# Antibody mutations against a TfoX C-terminal domain-containing protein

The starting design is an antibody Fv whose heavy-chain (HC) and light-chain (LC) loops sit against a largely helical TfoX C-terminal domain-containing protein from Pseudomonadota.

Target: MRNIGKVSRLWLREIEVYNLNDLKACGAIAAYHMIKSIHPNATLNLLWALEGAILDIDWREIPESRKHELSKQLIP

Starting design: VH: EVQLVESGGGLVQPGGSLKLSCAASGFIFSNYAMHWVRQASGKGLEWVGRIRLEFQNYATAYAASMRGRLTISRDDSKNTAFLQMNSLKSDDTAMYYCVILGPTYLNQWGQGTLVTVSS VL: DIVMTQSPLSLSVTPGEPASISCRSSQSLEDSYGDLLLEWYLQKPGQSPQPLIYLASLRASGVPDRFSGSGSGTDFTLKIIRVEAEDAGTYYCMQRLSRVHTFGQGTRLEIK

Co-folded model of the target and the binder:
Amino acid sequence: MRNIGKVSRLWLREIEVYNLNDLKACGAIAAYHMIKSIHPNATLNLLWALEGAILDIDWREIPESRKHELSKQLIP
Amino acid sequence: EVQLVESGGGLVQPGGSLKLSCAASGFIFSNYAMHWVRQASGKGLEWVGRIRLEFQNYATAYAASMRGRLTISRDDSKNTAFLQMNSLKSDDTAMYYCVILGPTYLNQWGQGTLVTVSS
Amino acid sequence: DIVMTQSPLSLSVTPGEPASISCRSSQSLEDSYGDLLLEWYLQKPGQSPQPLIYLASLRASGVPDRFSGSGSGTDFTLKIIRVEAEDAGTYYCMQRLSRVHTFGQGTRLEIK
């Protein structure tokens, strides 16, 4: 998965996300919330990395409008 | 504290059915796949099957030796997993464990519940 | 299903001496990232199994550093540098590569 390092892969395995198809089925927001509930030190950089992996782009290339939309979805 | 408590074991005749329960507490149950592992007296561990999460449509997998005779289910609102066993045979006699097989942080086994299949 | 074969099936070791347990799989346990999806568990007498090693070489929480795992492809090894009395029990390897997980048949470690 693009943007996903070794630490993030270990975290994703804990929530039953082993590959890109699993991540797409889970969604970036849900995966971030589940990981955050286990690892409170996870940051929004994880959310950008997960979204970029789903979109198949570098996380730094995610449009600011899309980051804004994702940030709105974090609020319960 | 994390706990897994199995129940529903007992004596059953060959060809019979039995439903085991696994009550979970101390963690977010809906975030973890639930596995069943069995061990006959004096023998090795045998993975039986597992059920995945809601986002995976609760997909199940079963060991070849058990396929067609088992159904694993879960109720996330009650923090409970289930193992329905049908057409039981004498070689199904074993201790049955419910297990979280988390790869890094949470790997937890229950105490087990004994199933005895005997005429 | 992936067949996991352990050797030896039984091992007797003097306290303070090393022990080595082998596990072989019927197919490679390497995933697309190069991770080796092999785990080791210890079942002490009268207890439920406990995790020792994941990803072939990483120690689970609370596991002493005298335990180490290694391997590649289909061949894996668990080593104990200096065996202690509390290490007695049965050791199992388990593969996590396939949807259907499988254990080895177990290796019983006795302390002389």

All structures and outcomes here are computational predictions, not experimental measurements. Numbering runs sequentially along each chain, and residues without HC or LC belong to the target.

CDR-H1 reaches Met34 and Ser37, while CDR-H2 surrounds the loop residue Glu16 and extends to Asp22, Ala25 and Cys26. CDR-H3 and the light chain meet the helix bearing Arg9, Leu10, Arg13 and Glu14. Each mutant is made from, and compared with, the incumbent, the best design so far.

## LC Y33T

Q: Could LC Y33T cost the binder some grip?

A: No, the predicted grip is about the same. In CDR-L1, LC Tyr33 packs against Arg9 and hydrogen-bonds to the Met1 backbone. Threonine keeps only the packing, so that bond appears dispensable.

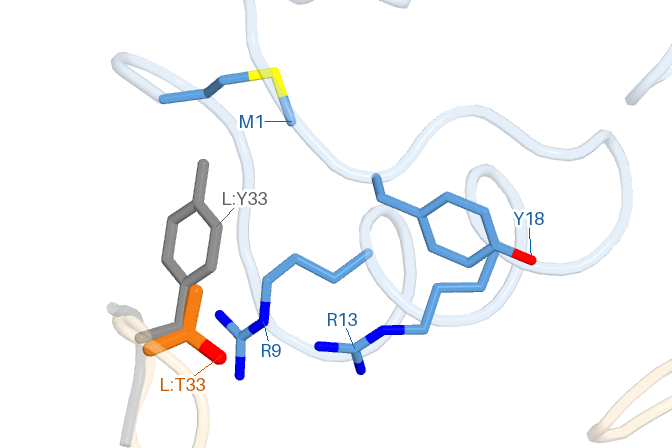
LC Y33T near Met1, Arg9 and Arg13, with the old side chain gray, the new one orange and target residues blue. Dashes in these pictures mark polar contacts in a single prediction; the text goes by what most predictions agree on, which may be fewer bonds.

## HC Y32H

Q: Would HC Y32H make a stronger or weaker candidate?

A: Neither; it is predicted to be equivalent. Both rings merely graze Glu14 and Ile38 from CDR-H1, leaving little to gain or lose.

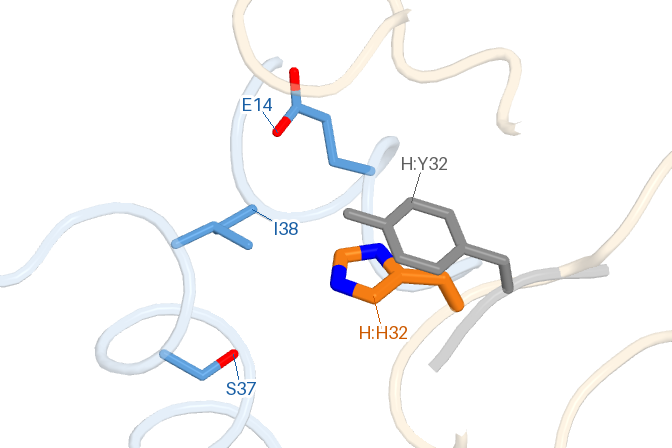
HC Y32H near Glu14, Ser37 and Ile38.

## HC R52K/F55V

Q: Is HC R52K/F55V tolerated without loss of affinity?

A: No, predicted affinity falls sharply. In CDR-H2, HC Arg52 forms salt bridges with Glu16 and Asp22, while HC Phe55 covers Val17, Ala25 and Cys26. The mutant cannot be placed reliably. Lysine's shorter reach and valine's smaller surface could each be responsible.

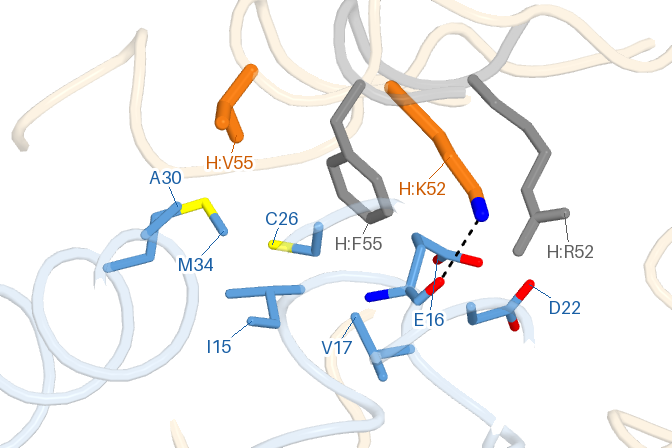
HC R52K/F55V near Glu16, Val17, Asp22 and Cys26.

## HC F55I with LC D35E

Q: Suppose HC F55I and LC D35E are introduced. What happens to binding?

A: It is expected to weaken, with no dependable pose. Isoleucine replaces the flat ring over Val17, Ala25 and Cys26, while glutamate lengthens a CDR-L1 side chain paired with Arg9 and Arg13. Nonpolar character and charge both survive, so shape may matter at either site.

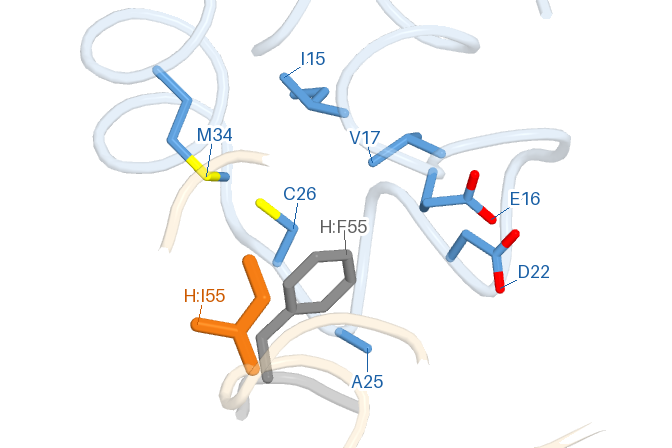
HC F55I near Val17, Ala25 and Cys26.

## HC A33N

Q: True or false: with HC A33N, the design binds less well than the incumbent.

A: True, predicted binding is far worse. HC Ala33 in CDR-H1 rests against Glu16. The mutant's placement is uncertain, but asparagine may crowd a space suited to a methyl group.

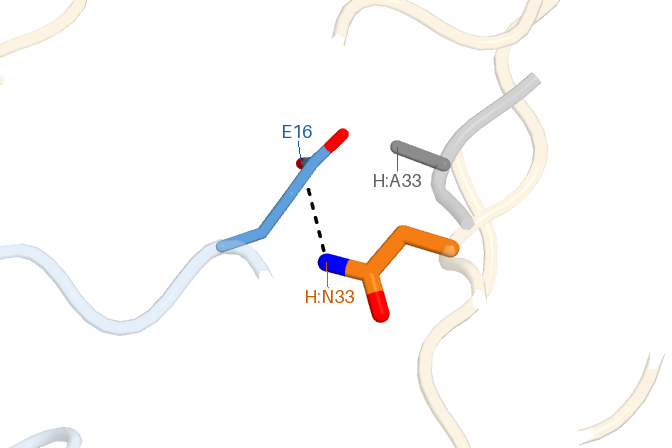
HC A33N beside Glu16.

## HC Y105D

Q: Would HC Y105D tighten or loosen the grip?

A: Loosen it, by prediction. HC Tyr105 in CDR-H3 packs against Glu14 and hydrogen-bonds to it through the backbone. No convincing pose emerges for aspartate, which removes the ring and could repel the glutamate.

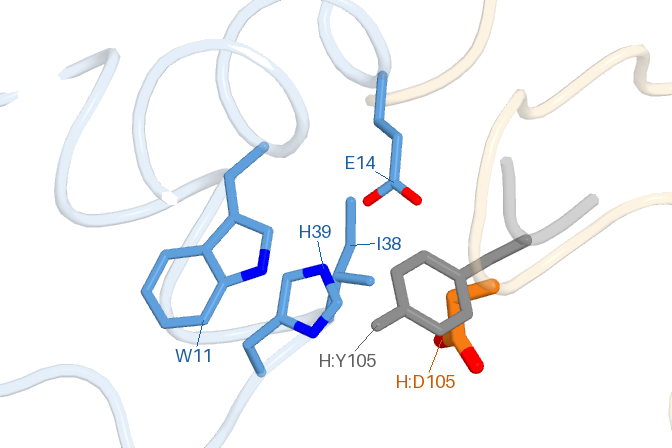
HC Y105D near Glu14, Ile38 and His39.

## HC P103W

Q: Could HC P103W cost the binder some grip?

A: No, the modelled grip tightens, and this mutant becomes the incumbent. HC Pro103 in CDR-H3 lies against Arg13 and Glu14. Tryptophan packs against Arg13 and Tyr18 and adds a backbone hydrogen bond to Glu14, as does HC Leu106. HC Tyr32 also settles against Glu14, and LC Asp35 against Arg13. The broad ring and the backbone NH that proline lacks plausibly both help.

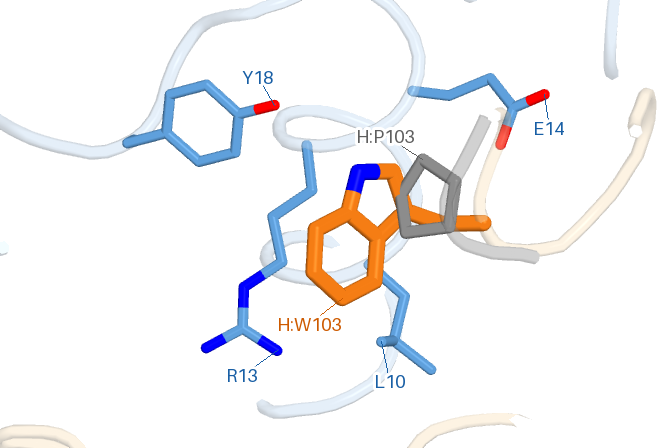
HC P103W near Arg13, Glu14 and Tyr18.

## HC L53N/W103R

Q: Would HC L53N/W103R make a stronger or weaker candidate?

A: Much weaker, the prediction suggests, and its position is unresolved. Asparagine replaces the CDR-H2 leucine packed against Glu16, while arginine puts a positive charge where tryptophan lay against Arg13. Lost packing or repulsion could explain this.

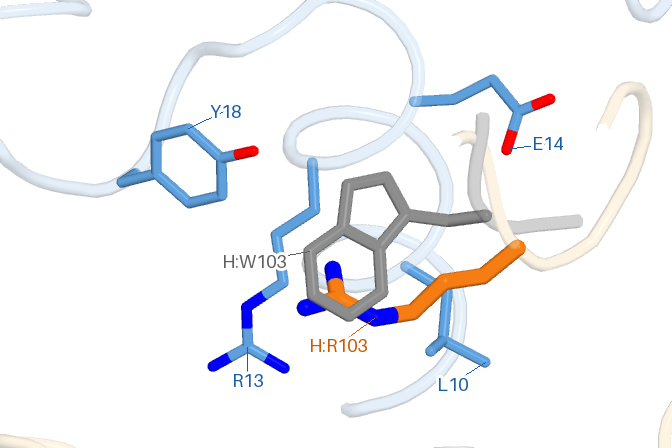
HC W103R near Arg13, Glu14 and Tyr18.

## HC Y105K with LC D31I

Q: Are HC Y105K and LC D31I tolerated together?

A: No, computed affinity drops steeply, without a trustworthy pose. The mutations remove a ring now touching Glu14 and Ile38, and the CDR-L1 aspartate's salt bridge to Arg13. Both charged replacements of HC Tyr105 fare badly, hinting that the ring matters, though LC D31I could account for this loss.

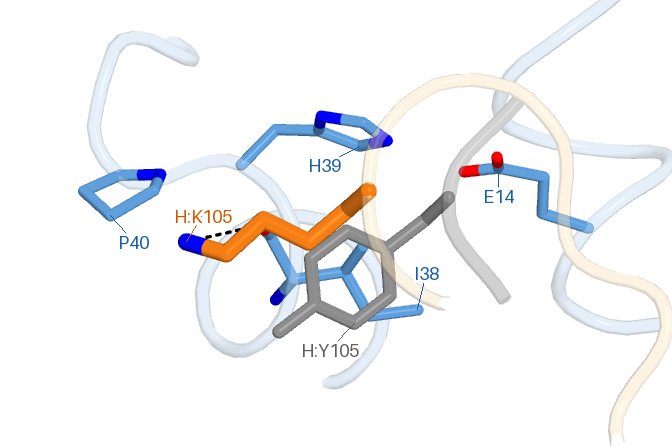
HC Y105K near Glu14, Ile38 and His39.

## HC Y32L with LC L37Y

Q: Suppose HC Y32L and LC L37Y are introduced. What happens to binding?

A: It is predicted to improve, and both mutations join the incumbent. In CDR-L1, LC Tyr37 hydrogen-bonds to Arg13, which leucine only brushed. HC Leu32 touches Glu14 more lightly than tyrosine did. HC Trp103 gains Leu10, although it and HC Arg52 leave Tyr18, and HC Leu106 loses its bond to Glu14. Closer engagement of Arg13 is a plausible cause, but neither mutation is tested alone.

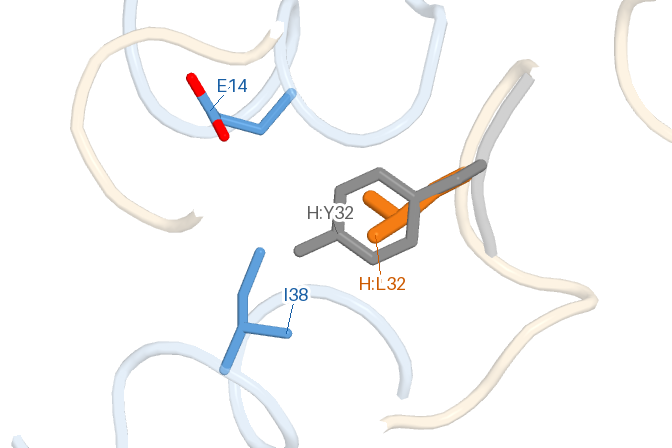
HC Y32L near Glu14 and Ile38.

## HC Q56N

Q: True or false: with HC Q56N, the design binds less well than the incumbent.

A: False; predicted binding improves, and the mutation is carried forward. The shorter CDR-H2 amide keeps its hydrogen bond to the Glu16 backbone. Elsewhere, HC Tyr105 regains packing against Glu14, and LC Leu55 against Leu10. The local contacts do not explain the gain.

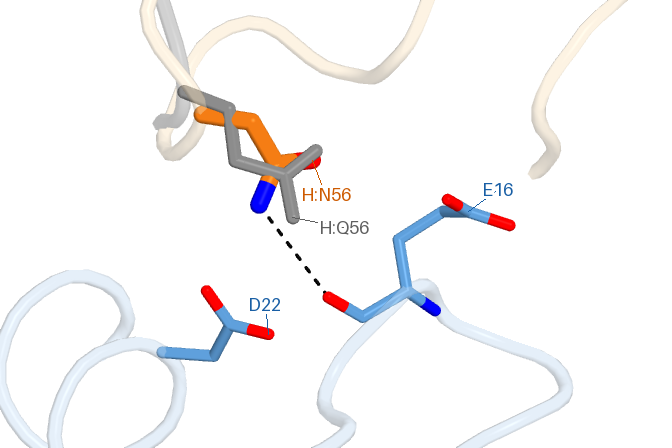
HC Q56N near Glu16 and Asp22.

## HC F55N

Q: Would HC F55N tighten or loosen the grip?

A: It is expected to loosen it. HC Phe55 now spans Glu16, Val17, Asp22, Ala25 and Cys26, whereas asparagine reaches only Cys26. HC Leu106 regains its bond to Glu14, but HC Asn31 and HC Asn56 lose theirs to Ser37 and Glu16. Together with the valine and isoleucine mutants, this suggests the patch needs a broad ring.

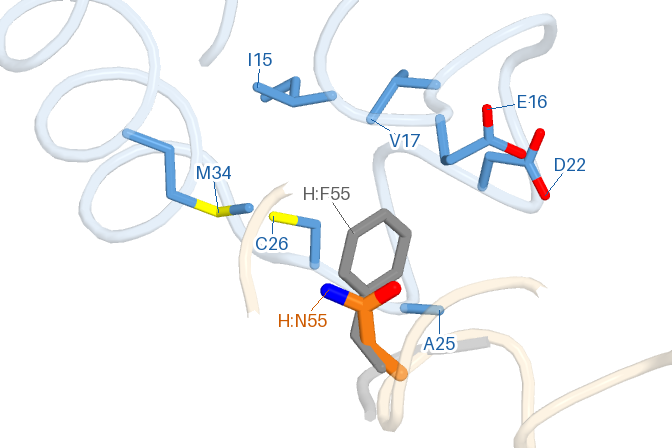
HC F55N near Glu16, Val17, Asp22, Ala25 and Cys26.

## LC Y37W

Q: Could LC Y37W cost the binder some grip?

A: No, the computed grip holds about level, and the incumbent stays. Tryptophan packs against Arg13 in place of tyrosine's hydrogen bond, so either aromatic seems adequate. HC Leu106 bonds to Glu14, while HC Asn31 releases Ser37.

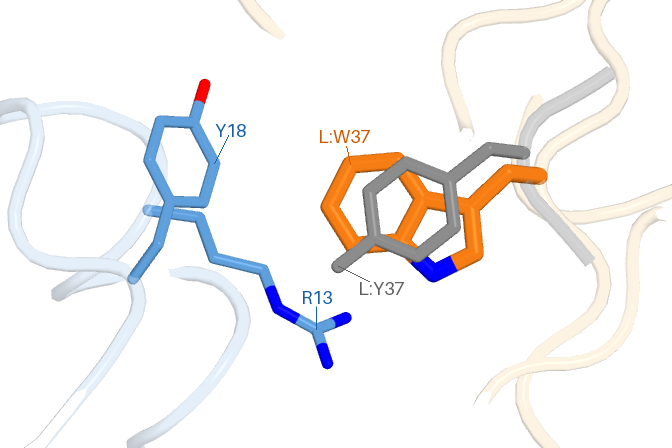
LC Y37W near Arg13 and Tyr18.

## HC I28M with LC L55N

Q: Would HC I28M with LC L55N make a stronger or weaker candidate?

A: Neither, by prediction, so neither mutation is kept. In CDR-H1, methionine loses isoleucine's faint touch on Ser37. In CDR-L2, asparagine gives up Leu10 and just skims Lys6. Added contacts may compensate: HC Thr104 packs against Trp11, while HC Leu32 and HC Leu106 engage Glu14.

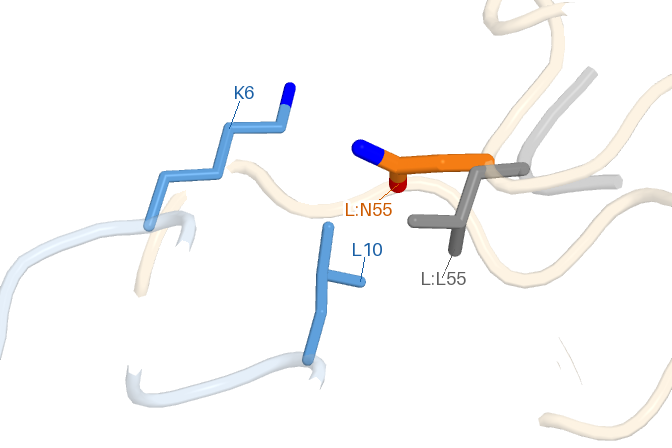
LC L55N near Lys6 and Leu10.

## HC I28T/G102N

Q: Is HC I28T/G102N tolerated without loss of affinity?

A: No, predicted affinity declines. Threonine makes no lasting contact. In CDR-H3, HC Asn102 packs against Glu14, which glycine scarcely met, and bonds to its backbone, while LC Tyr37 gains packing against Arg13. However, HC Thr104 loses packing against Leu10, HC Tyr105 against Glu14, and HC Asn31 its bond to Ser37. Replacing glycine may distort the loop, though the mutations are not separated.

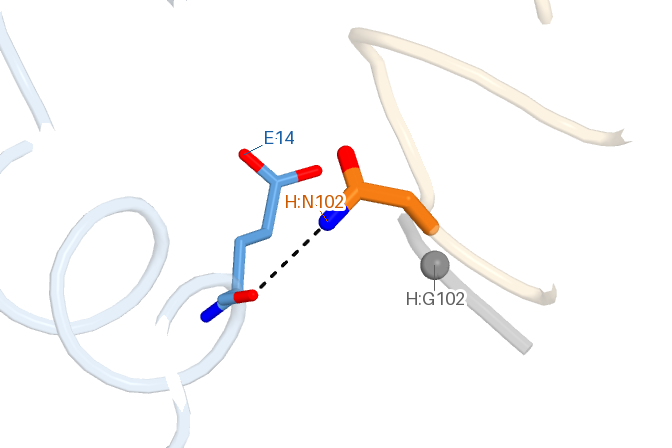
HC I28T/G102N's substitution at position 102, beside Glu14.

## HC R52M

Q: Suppose HC R52M is introduced. What happens to binding?

A: It is predicted to weaken greatly. Methionine still packs against Glu16 but loses the bond to its backbone and the salt bridges to Glu16 and Asp22. Since the lysine-containing mutant also fares badly, arginine's branched, charged tip probably matters beyond charge alone.

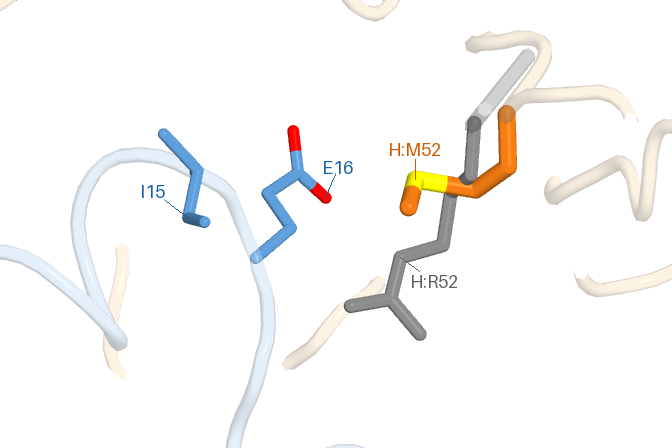
HC R52M near Ile15 and Glu16, with the old binder laid onto the new pose.

## What this target wants

The best design carries HC Y32L/Q56N/P103W and LC L37Y. It is predicted to bind far better than the start, with a confidently modelled interface.

Final design: VH: EVQLVESGGGLVQPGGSLKLSCAASGFIFSNLAMHWVRQASGKGLEWVGRIRLEFNNYATAYAASMRGRLTISRDDSKNTAFLQMNSLKSDDTAMYYCVILGWTYLNQWGQGTLVTVSS VL: DIVMTQSPLSLSVTPGEPASISCRSSQSLEDSYGDLYLEWYLQKPGQSPQPLIYLASLRASGVPDRFSGSGSGTDFTLKIIRVEAEDAGTYYCMQRLSRVHTFGQGTRLEIK

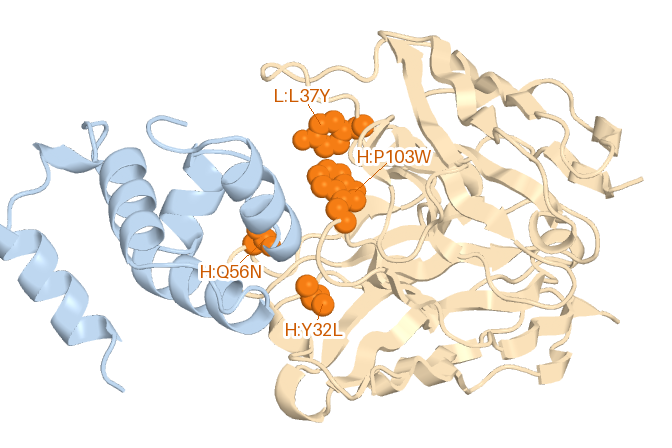
The final complex, with the target pale blue, the binder pale orange and side chains that differ from the start as orange spheres.

Around Glu16 and Asp22, the predictions favor HC Arg52 for salt bridges, a small HC Ala33 and the short amide of HC Asn56. The adjoining Val17, Ala25 and Cys26 patch suits the ring of HC Phe55.

Along the helix from Arg9 to Glu14, they favor HC Trp103 and HC Tyr105 for packing, with CDR-H3 backbone bonds to Glu14. The best design also retains HC Thr104 against Leu10, Glu14 and His39, pairs LC Asp31 and LC Asp35 with the target's arginines, and sets an aromatic at LC 37 beside Arg13. HC 32 and LC 33 appear more forgiving.

The predictions argue against neutralizing HC Arg52, enlarging HC Ala33, shrinking HC Phe55 or placing like charges beside Glu14 and, less certainly, Arg13. They also caution against adding a contact at the expense of its neighbours' packing.